Side-chain swaps in a nanobody against a bacterial DUF3850 protein

A loop tryptophan is the most distinctive residue of this site on the target, a bacterial DUF3850 domain-containing protein. Around it lie a strand lysine, several arginines, a helix and a second loop. All structures and binding effects described here are computed, not measured.

The target sequence is: MNHELKIWPQYFARVKDGTKTFEIRNNDRGFQMGDTVLLKEYVPTQVGEPGHYTGEYLARKVGYVYRAEGNSVVFSLMPLDWRVNE

The starting nanobody is: QVKLEESGGGSVQAGGSLRLSCAASGHSISDQIMGWFRQVPGKEREGVARILSYPRYIWYADSVRDRFTISQDNAKNTVYLQMNSLKLEDTAIYYCTLYIPIGYSMDDYTLVWGQGTQVTVSS

A model of the two together, with the target as the first chain:
């Protein structure tokens, strides 16, 4: 399944540089191992300036999925060519 | 708990300069969006400037562009607003802010607010 997710610039930069290897999200989309996520860099709204996408994005596979407290999910970010069972 | 403390406000003649400081405690600001808002009595609060130091994103309201400069010193956990060429219309209470995402959706946020510092510009 393909998911399109907003991500703030500071977190996007850390996914891009490899130091942030995971995401934590509300479990409202049914994230499963092997799904594709498109992380779209998004600058949040403030008074006088609506939020907007920068046009930058990263595509990843959902790896390990951990169901956390409070109906949240943590999942690892794998490269697009990652295979389940590898 | 995060706490934001503004300083550097005061009275100044039009055309003058002031430098506001906002010291943060209880949270590192190095990877966070920080900002300044202002409120003129009888009006709604308006955004003045915001900064993210890595990656570098800086925004200014059109009314202050080229006159105000936002900056950040991560070692001091402090954000600054250098205000030059001050006008009567810049008279307001200035608030330092930190942006906190609400939930994990990245669609919305809340702000941590300082208590504000008064800037008064006179002719």
């Amino acid at each position: 399944m393909n998911h399109e997710l907003k991500i703030w610039p500071q977190y996007f930069a850390r996914v891009k540089d490899g130091t942030k290897t995971f995401e934590i999200r509300n479990n409202d989309r049914g994230f499963q191992m092997g799904d594709t996520v498109l992380l779209k860099e998004y600058v949040p709204t403030q008074v006088g300036e609506p939020g907007h996408y920068t046009g930058e994005y990263l595509a990843r596979k959902v790896g390990y999925v951990y169901r956390a407290e409070g109906n949240s999910v943590v999942f690892s970010l794998m490269p697009l060519d990652w295979r389940v069972n590898e | 708990q995060v706490k934001l403390e503004e300083s550097g406000g005061g009275s100044v003649q039009a055309g003058g300069s002031l430098r506001l400081s906002c010291a943060a405690s209880g949270h590192s600001i190095s990877d966070q969006i920080m900002g300044w808002f202002r409120q003129v009595p009888g009006k709604e609060r308006e955004g003045v400037a915001r900064i993210l130091s890595y990656p570098r994103y800086i925004w200014y309201a059109d009314s202050v562009r080229d006159r105000f400069t936002i900056s950040q010193d991560n070692a001091k956990n402090t954000v600054y607003l250098q205000m030059n060429s001050l006008k009567l219309e810049d008279t307001a209470i200035y608030y330092c802010t930190l942006y906190i995402p609400i939930g994990y959706s990245m669609d919305d946020y809340t702000l941590v607010w300082g208590q504000g510092t008064q800037v008064t510009v006179s002719s």

Numbering is sequential along each chain and follows no antibody scheme. At the start, the binder's CDR3 surrounds target Trp8 and reaches Lys6, while its CDR2 lies against the target helix beginning at Pro9 and the loop around Gln46. Each design is made from, and compared with, the best so far, called the template.

Against the starting template, the CDR3 swaps Tyr99Gln and Met106Gln are predicted to make a far better binder. Binder Gln99 gives up the ring contact with target Trp8 but still hydrogen-bonds to target Gln46. Binder Gln106 keeps the main-chain bond to target Trp8 and adds a side-chain bond to its backbone, which methionine cannot offer. That bond may help, although the swaps are not separated. Both are carried forward.

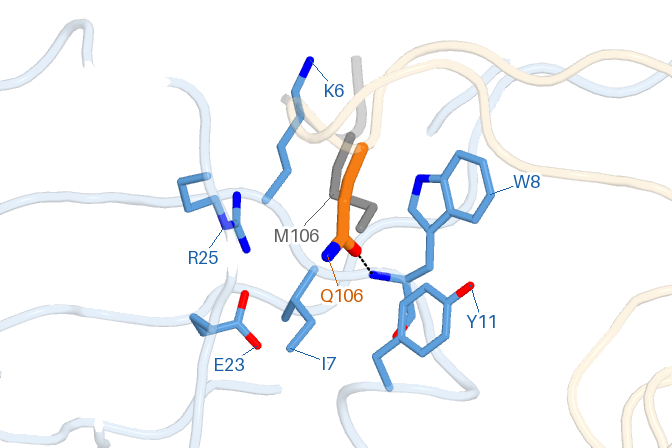
Met106Gln, with the old side chain gray, the new one orange, and target residues including Ile7, Trp8 and Tyr11 blue. Only one of the repeated predictions is pictured each time, with dashes for its possible hydrogen bonds; the description keeps to bonds found in a majority of the models.

The binder is changed by Arg50Asn in CDR2 and Ile100Arg and Tyr104Gly in CDR3, and predicted binding improves. Binder Tyr104 lies against target Ile24, Arg25, Asn26 and Ser72, whereas glycine hydrogen-bonds through its backbone to Arg25 and Asn26, perhaps because it lets the loop approach closely. Binder Asn50 loses a salt bridge to target Glu49, and binder Arg100 only grazes target Trp8. All three swaps enter the template.

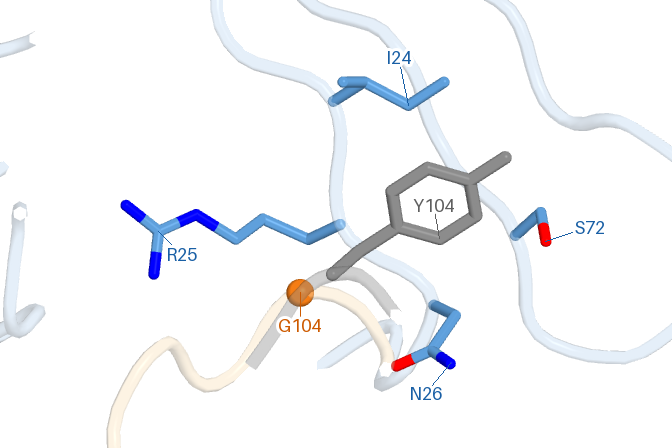
Tyr104Gly beside target Ile24, Arg25, Asn26 and Ser72.

Compared with the template, the design carrying Gly103Glu and Asp107Thr in CDR3 shows a large loss of predicted affinity. It cannot be placed reliably on the target, so its contacts are unknown. Threonine lacks the charge that pairs binder Asp107 with target Lys6, and replacing the glycine near target Asn26 may restrict the loop.

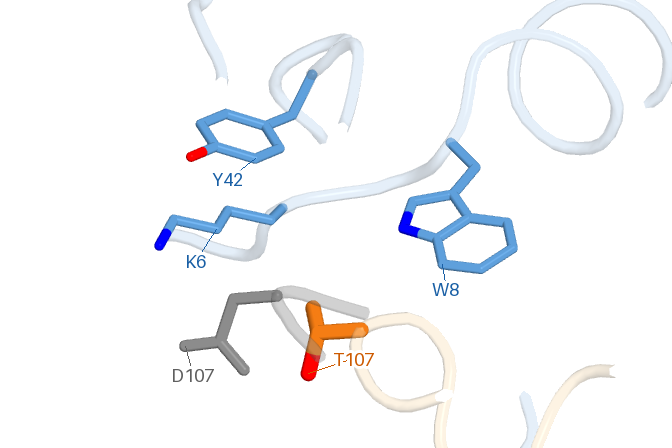
Asp107Thr with target Lys6, Trp8 and Tyr42.

Ser105Tyr and Asp107Thr leave the binder's modelled hold on the target much looser, again without a dependable structure. The charge facing target Lys6 is removed, and a bulky ring may not fit where binder Ser105 brushes target Lys6, Arg25 and Asn26.

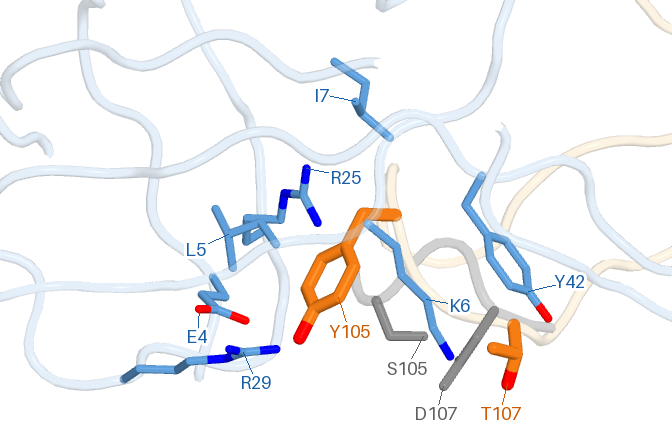
Ser105Tyr and Asp107Thr laid onto the template's pose, near target Lys6, Arg25 and Arg29.

With Asp31Gly in CDR1 and Gly104Ala in CDR3, the modelled complex seems far more loosely bound. Binder position 31 keeps its backbone bond to target Gln10 but no longer rests against it. Binder Ala104 touches target Ile24 and Arg25 in place of glycine's backbone bonds, suggesting that even a methyl group disturbs that approach.

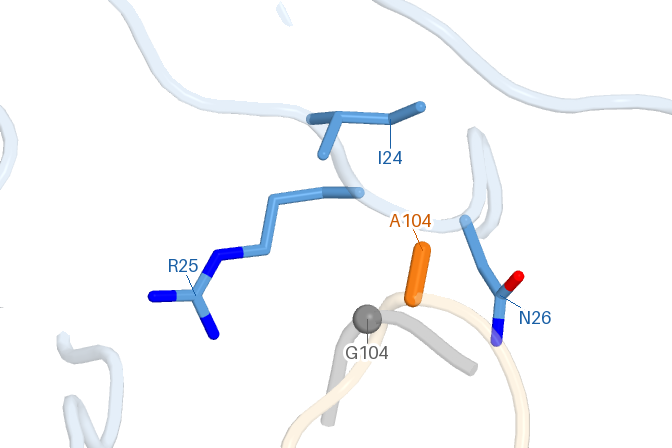
Gly104Ala beside target Ile24, Arg25 and Asn26.

The design with Leu52Phe in CDR2 and Ser105Thr and Asp108Phe in CDR3 is predicted to bind much more weakly than the template. Binder Leu52 sits against target Pro9 and Gln10, where a ring could be crowded, while the other two positions make only glancing contact. No trustworthy arrangement emerges to test this.

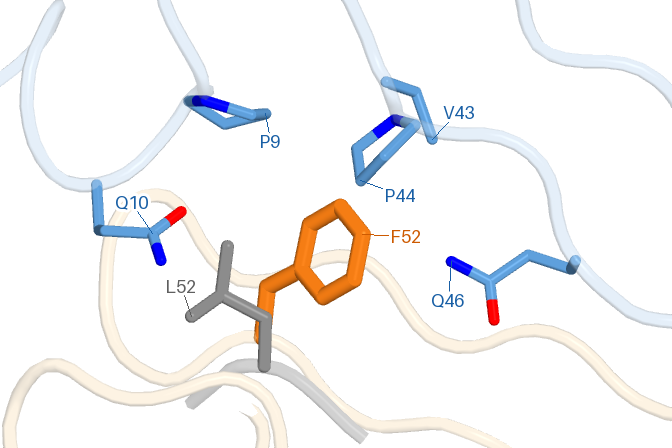
Leu52Phe with target Pro9, Gln10 and Val43.

Against the template, Ser105Gly and Gln106Ser in CDR3 are predicted to give a poorer binder. Binder Ser106 loses glutamine's hydrogen bonds to target Trp8, plausibly because it is too short to anchor the loop there. Binder Gly105, like the serine it replaces, only skims the target.

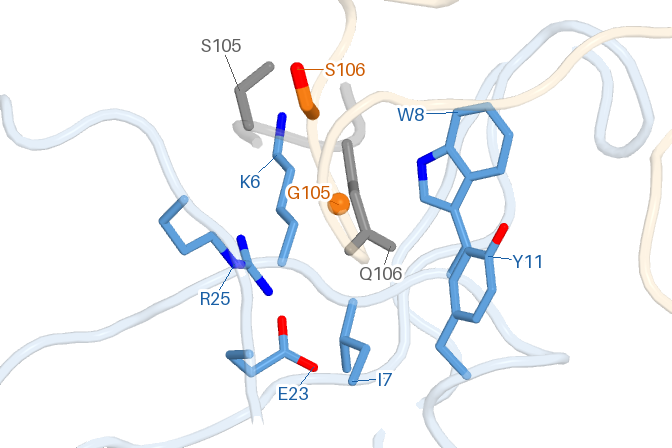
Gln106Ser and Ser105Gly near target Lys6, Trp8 and Arg25.

The swaps Leu52Val and Trp59His alter CDR2, and severe impairment of predicted binding follows. The shorter valine largely withdraws from target Pro9 and Gln10. Binder Trp59 spans target Val43, Gln46 and Glu49 and hydrogen-bonds to Glu49, whereas histidine touches and bonds to Gln46 alone. Reduced coverage at either position may be responsible.

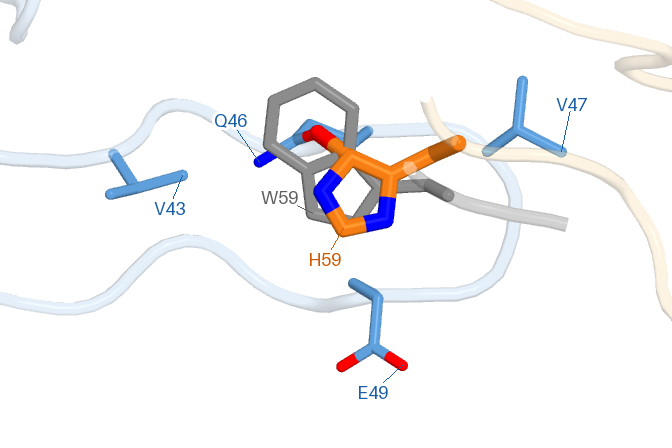
Trp59His with target Val43, Gln46, Val47 and Glu49.

Relative to the template, the binder carrying Ile33Ser in CDR1 and Pro101Phe in CDR3 shows a steep fall in computed affinity. Its placement is uncertain. In the template, binder Ile33 meets target Pro44 and Gln46, and binder Pro101 rests on target Trp8, so the swaps probably cost nonpolar contact and loop rigidity.

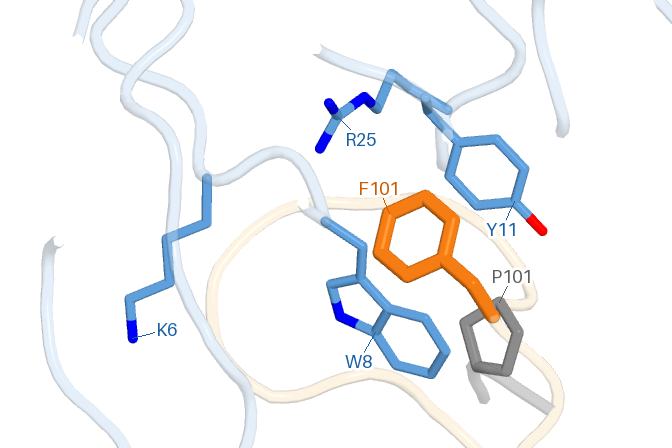
Pro101Phe near target Lys6, Trp8, Tyr11 and Arg25.

Tyr54Glu and Trp59Ser in CDR2, with Gln106Trp in CDR3, leave the predicted hold looser. Binder position 54 lets go of target Ala13 and Arg14, and position 59 nearly leaves the target loop around Gln46. Binder Trp106 touches target Lys6, Trp8, Tyr11 and Arg25 but lacks glutamine's side-chain hydrogen bond. Its broader contact apparently does not offset these losses.

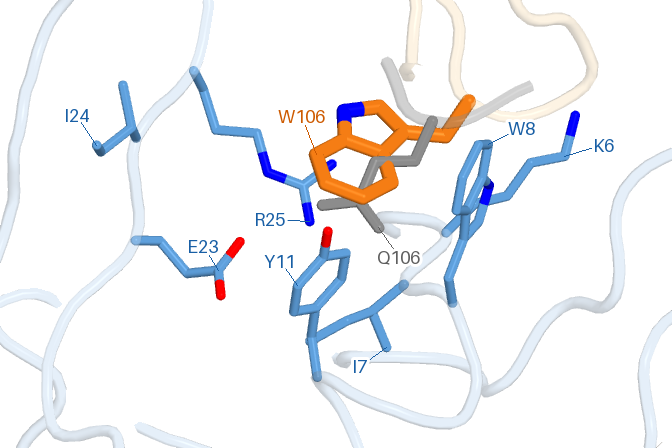
Gln106Trp among target Lys6, Trp8, Tyr11 and Arg25.

With Asp31Glu in CDR1 and Asn50Tyr in CDR2, the complex is computed to be far more loosely bound, and its geometry is unresolved. Both swaps add size, one where the binder bonds to target Gln10 and the other near target Gln46 and Val47. Crowding is possible but unconfirmed.

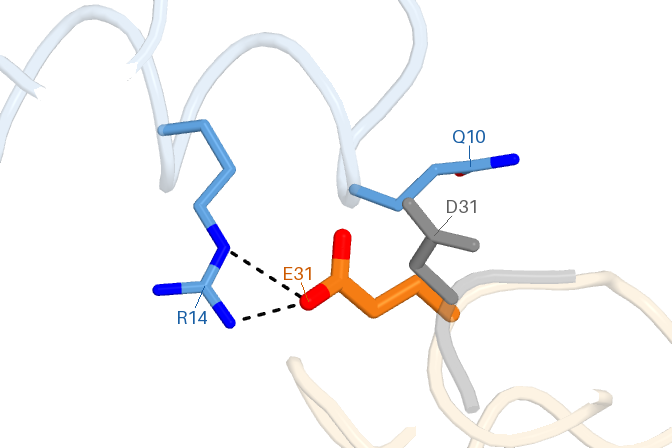
Asp31Glu beside target Gln10 and Arg14.

A design combining Asn50Ile in CDR2 and Gln106Tyr in CDR3 is expected to bind far more weakly than the template. No reliable complex is obtained. Tyrosine probably cannot reproduce the bond from glutamine's amide to the backbone of target Trp8, while isoleucine replaces a polar group at the edge of target Gln46.

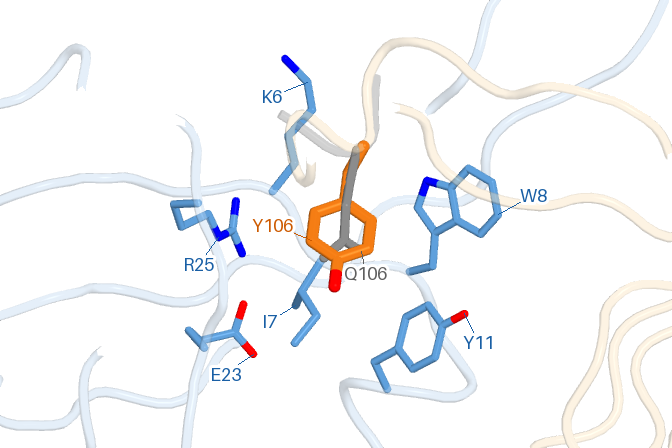
Gln106Tyr with target Ile7, Trp8 and Tyr11.

Against the template, Leu52Val in CDR2 with Asp107Leu and Tyr109Lys in CDR3 is predicted to yield a far poorer binder, with no well-defined position on the target. The swaps shorten a side chain facing the target helix, remove the acid paired with target Lys6, and take a ring away from target Trp8, Pro44 and Thr45. Any of these could matter.

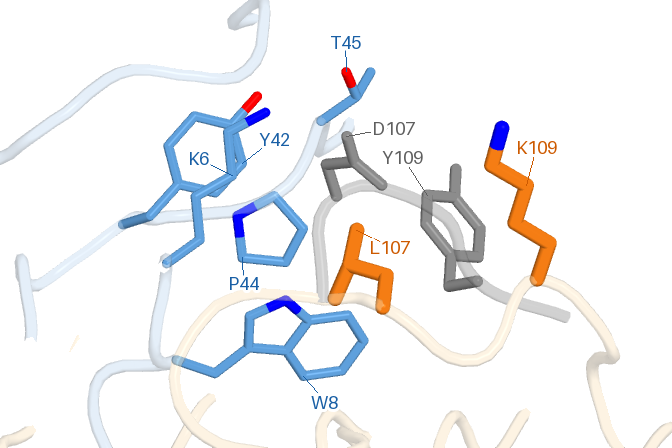
Asp107Leu and Tyr109Lys laid onto the template's pose, near target Lys6, Trp8, Pro44 and Thr45.

The binder is changed by Ser105Asp and Tyr109Arg in CDR3, and predicted binding is enhanced. Where serine makes little contact, binder Asp105 forms salt bridges with target Lys6 and Arg29 and bonds to the Lys6 backbone, so an acid appears to suit this basic patch. Binder Asp107 loses its own bridge. Binder Arg109 stays against target Trp8, leaves Pro44 and hydrogen-bonds to the backbone of Thr45. Both swaps join the template.

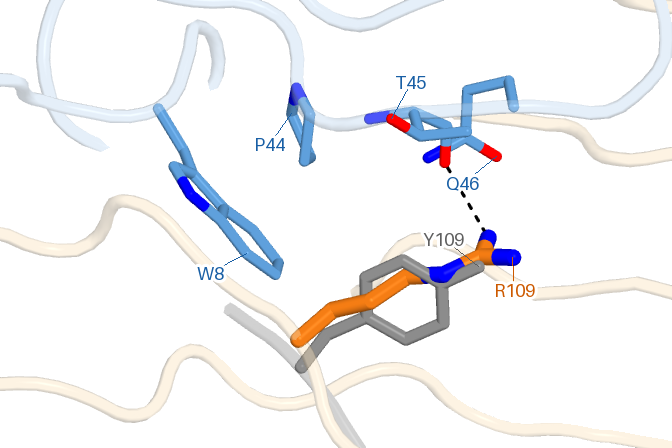
Tyr109Arg with target Trp8, Pro44, Thr45 and Gln46.

Compared with this template, the design carrying Gln32Leu in CDR1 and Trp59Met in CDR2 shows a large drop in predicted affinity. Binder position 32 remains peripheral to target Gln10 and Tyr11. Binder Met59 touches only target Glu49, without a hydrogen bond, again suggesting that tryptophan's broad ring and NH group suit this loop.

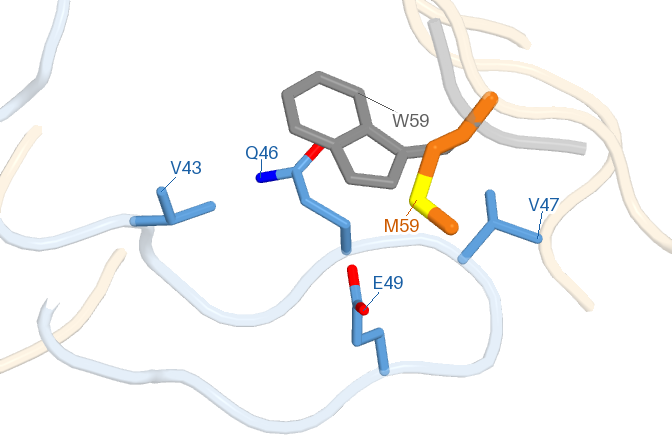
Trp59Met beside target Val43, Gln46 and Glu49.

Asn50Arg and Gln106Met, which restore starting residues in CDR2 and CDR3, leave the modelled grip much looser. Binder Arg50 bonds to the backbone of target Pro44, and binder Met106 spreads over target Lys6, Ile7, Trp8, Tyr11 and Arg25. However, the side-chain bond to target Trp8 disappears, as does that from binder Gln99 to target Gln46. These polar links may be worth more than the added contact.

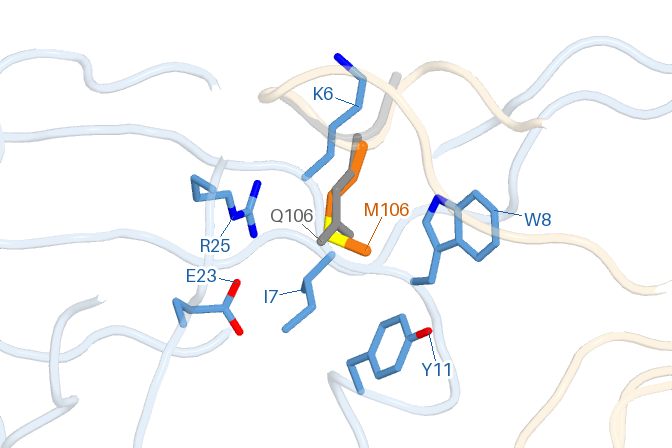
Gln106Met among target Lys6, Ile7, Trp8, Tyr11 and Arg25.

With Arg100Ser and Asp107Glu in CDR3, the computed complex seems far less tightly bound. Binder position 100 still only grazes target Trp8. The longer Glu107 of the binder bridges to target Lys6 and Arg29, while binder Asp105 loses target Arg29 and binder Arg109 loses its bond to target Thr45. The acids may compete, but the contacts do not explain so large a loss.

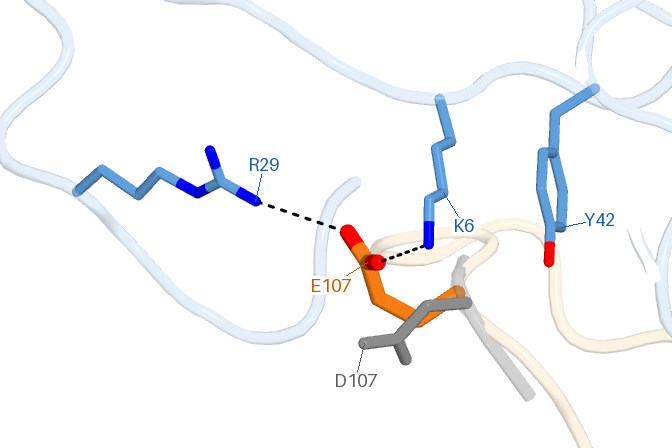
Asp107Glu with target Lys6, Arg29 and Tyr42.

The design with Leu52Glu and Tyr57Pro in CDR2 and Arg109Gly in CDR3 is predicted to bind much more weakly than the template, and has no credible bound structure. The replaced side chains meet target Gln10, Pro9 and Val43, and Trp8 and Thr45, respectively. Those contacts probably suffer, and proline may also distort CDR2.

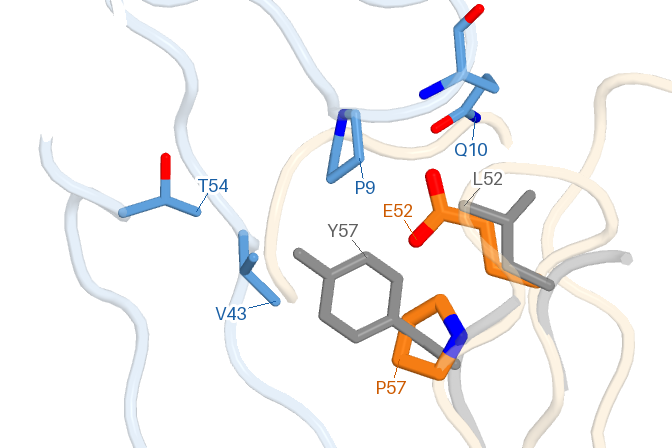
Tyr57Pro and Leu52Glu laid onto the template's pose, near target Pro9, Gln10, Val43 and Thr54.

The best design overall carries Arg50Asn, Tyr99Gln, Ile100Arg, Tyr104Gly, Ser105Asp, Met106Gln and Tyr109Arg. It is predicted to bind far better than the starting nanobody, through a confidently modelled interface.

Its sequence is: QVKLEESGGGSVQAGGSLRLSCAASGHSISDQIMGWFRQVPGKEREGVANILSYPRYIWYADSVRDRFTISQDNAKNTVYLQMNSLKLEDTAIYYCTLQRPIGGDQDDRTLVWGQGTQVTVSS

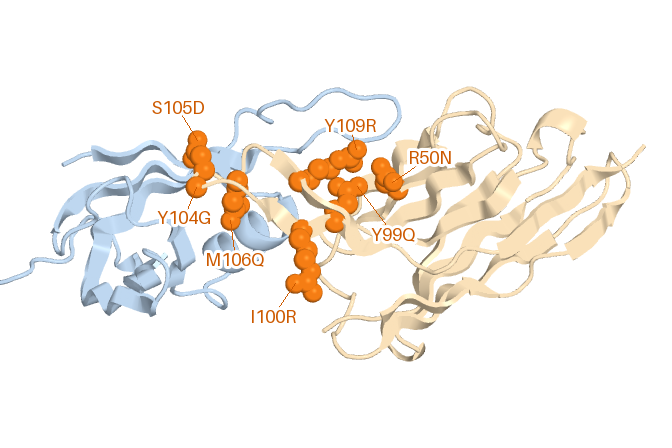
The whole final complex, with the target pale blue, the binder pale orange and side chains that differ from the start as orange spheres.

The predictions favor a binder that surrounds target Trp8 with Ile33, Gln99, Pro101 and Arg109, and bonds to its backbone through glutamine at binder position 106. They favor glycine at binder position 104 beside the target strand, and aspartates at 105 and 107 facing the basic patch of target Lys6 and Arg29. In CDR2, binder Leu52, Tyr54, Pro55 and Tyr57 supply nonpolar and aromatic cover for the target helix, while binder Trp59 spans the loop from target Val43 to Glu49.

The predictions disfavor designs that shrink binder Trp59, add a side chain at 104, enlarge Asn50, or replace Leu52, Gln106 or Asp107, even when new contacts appear. Because every design combines swaps, these preferences for single positions remain inferences.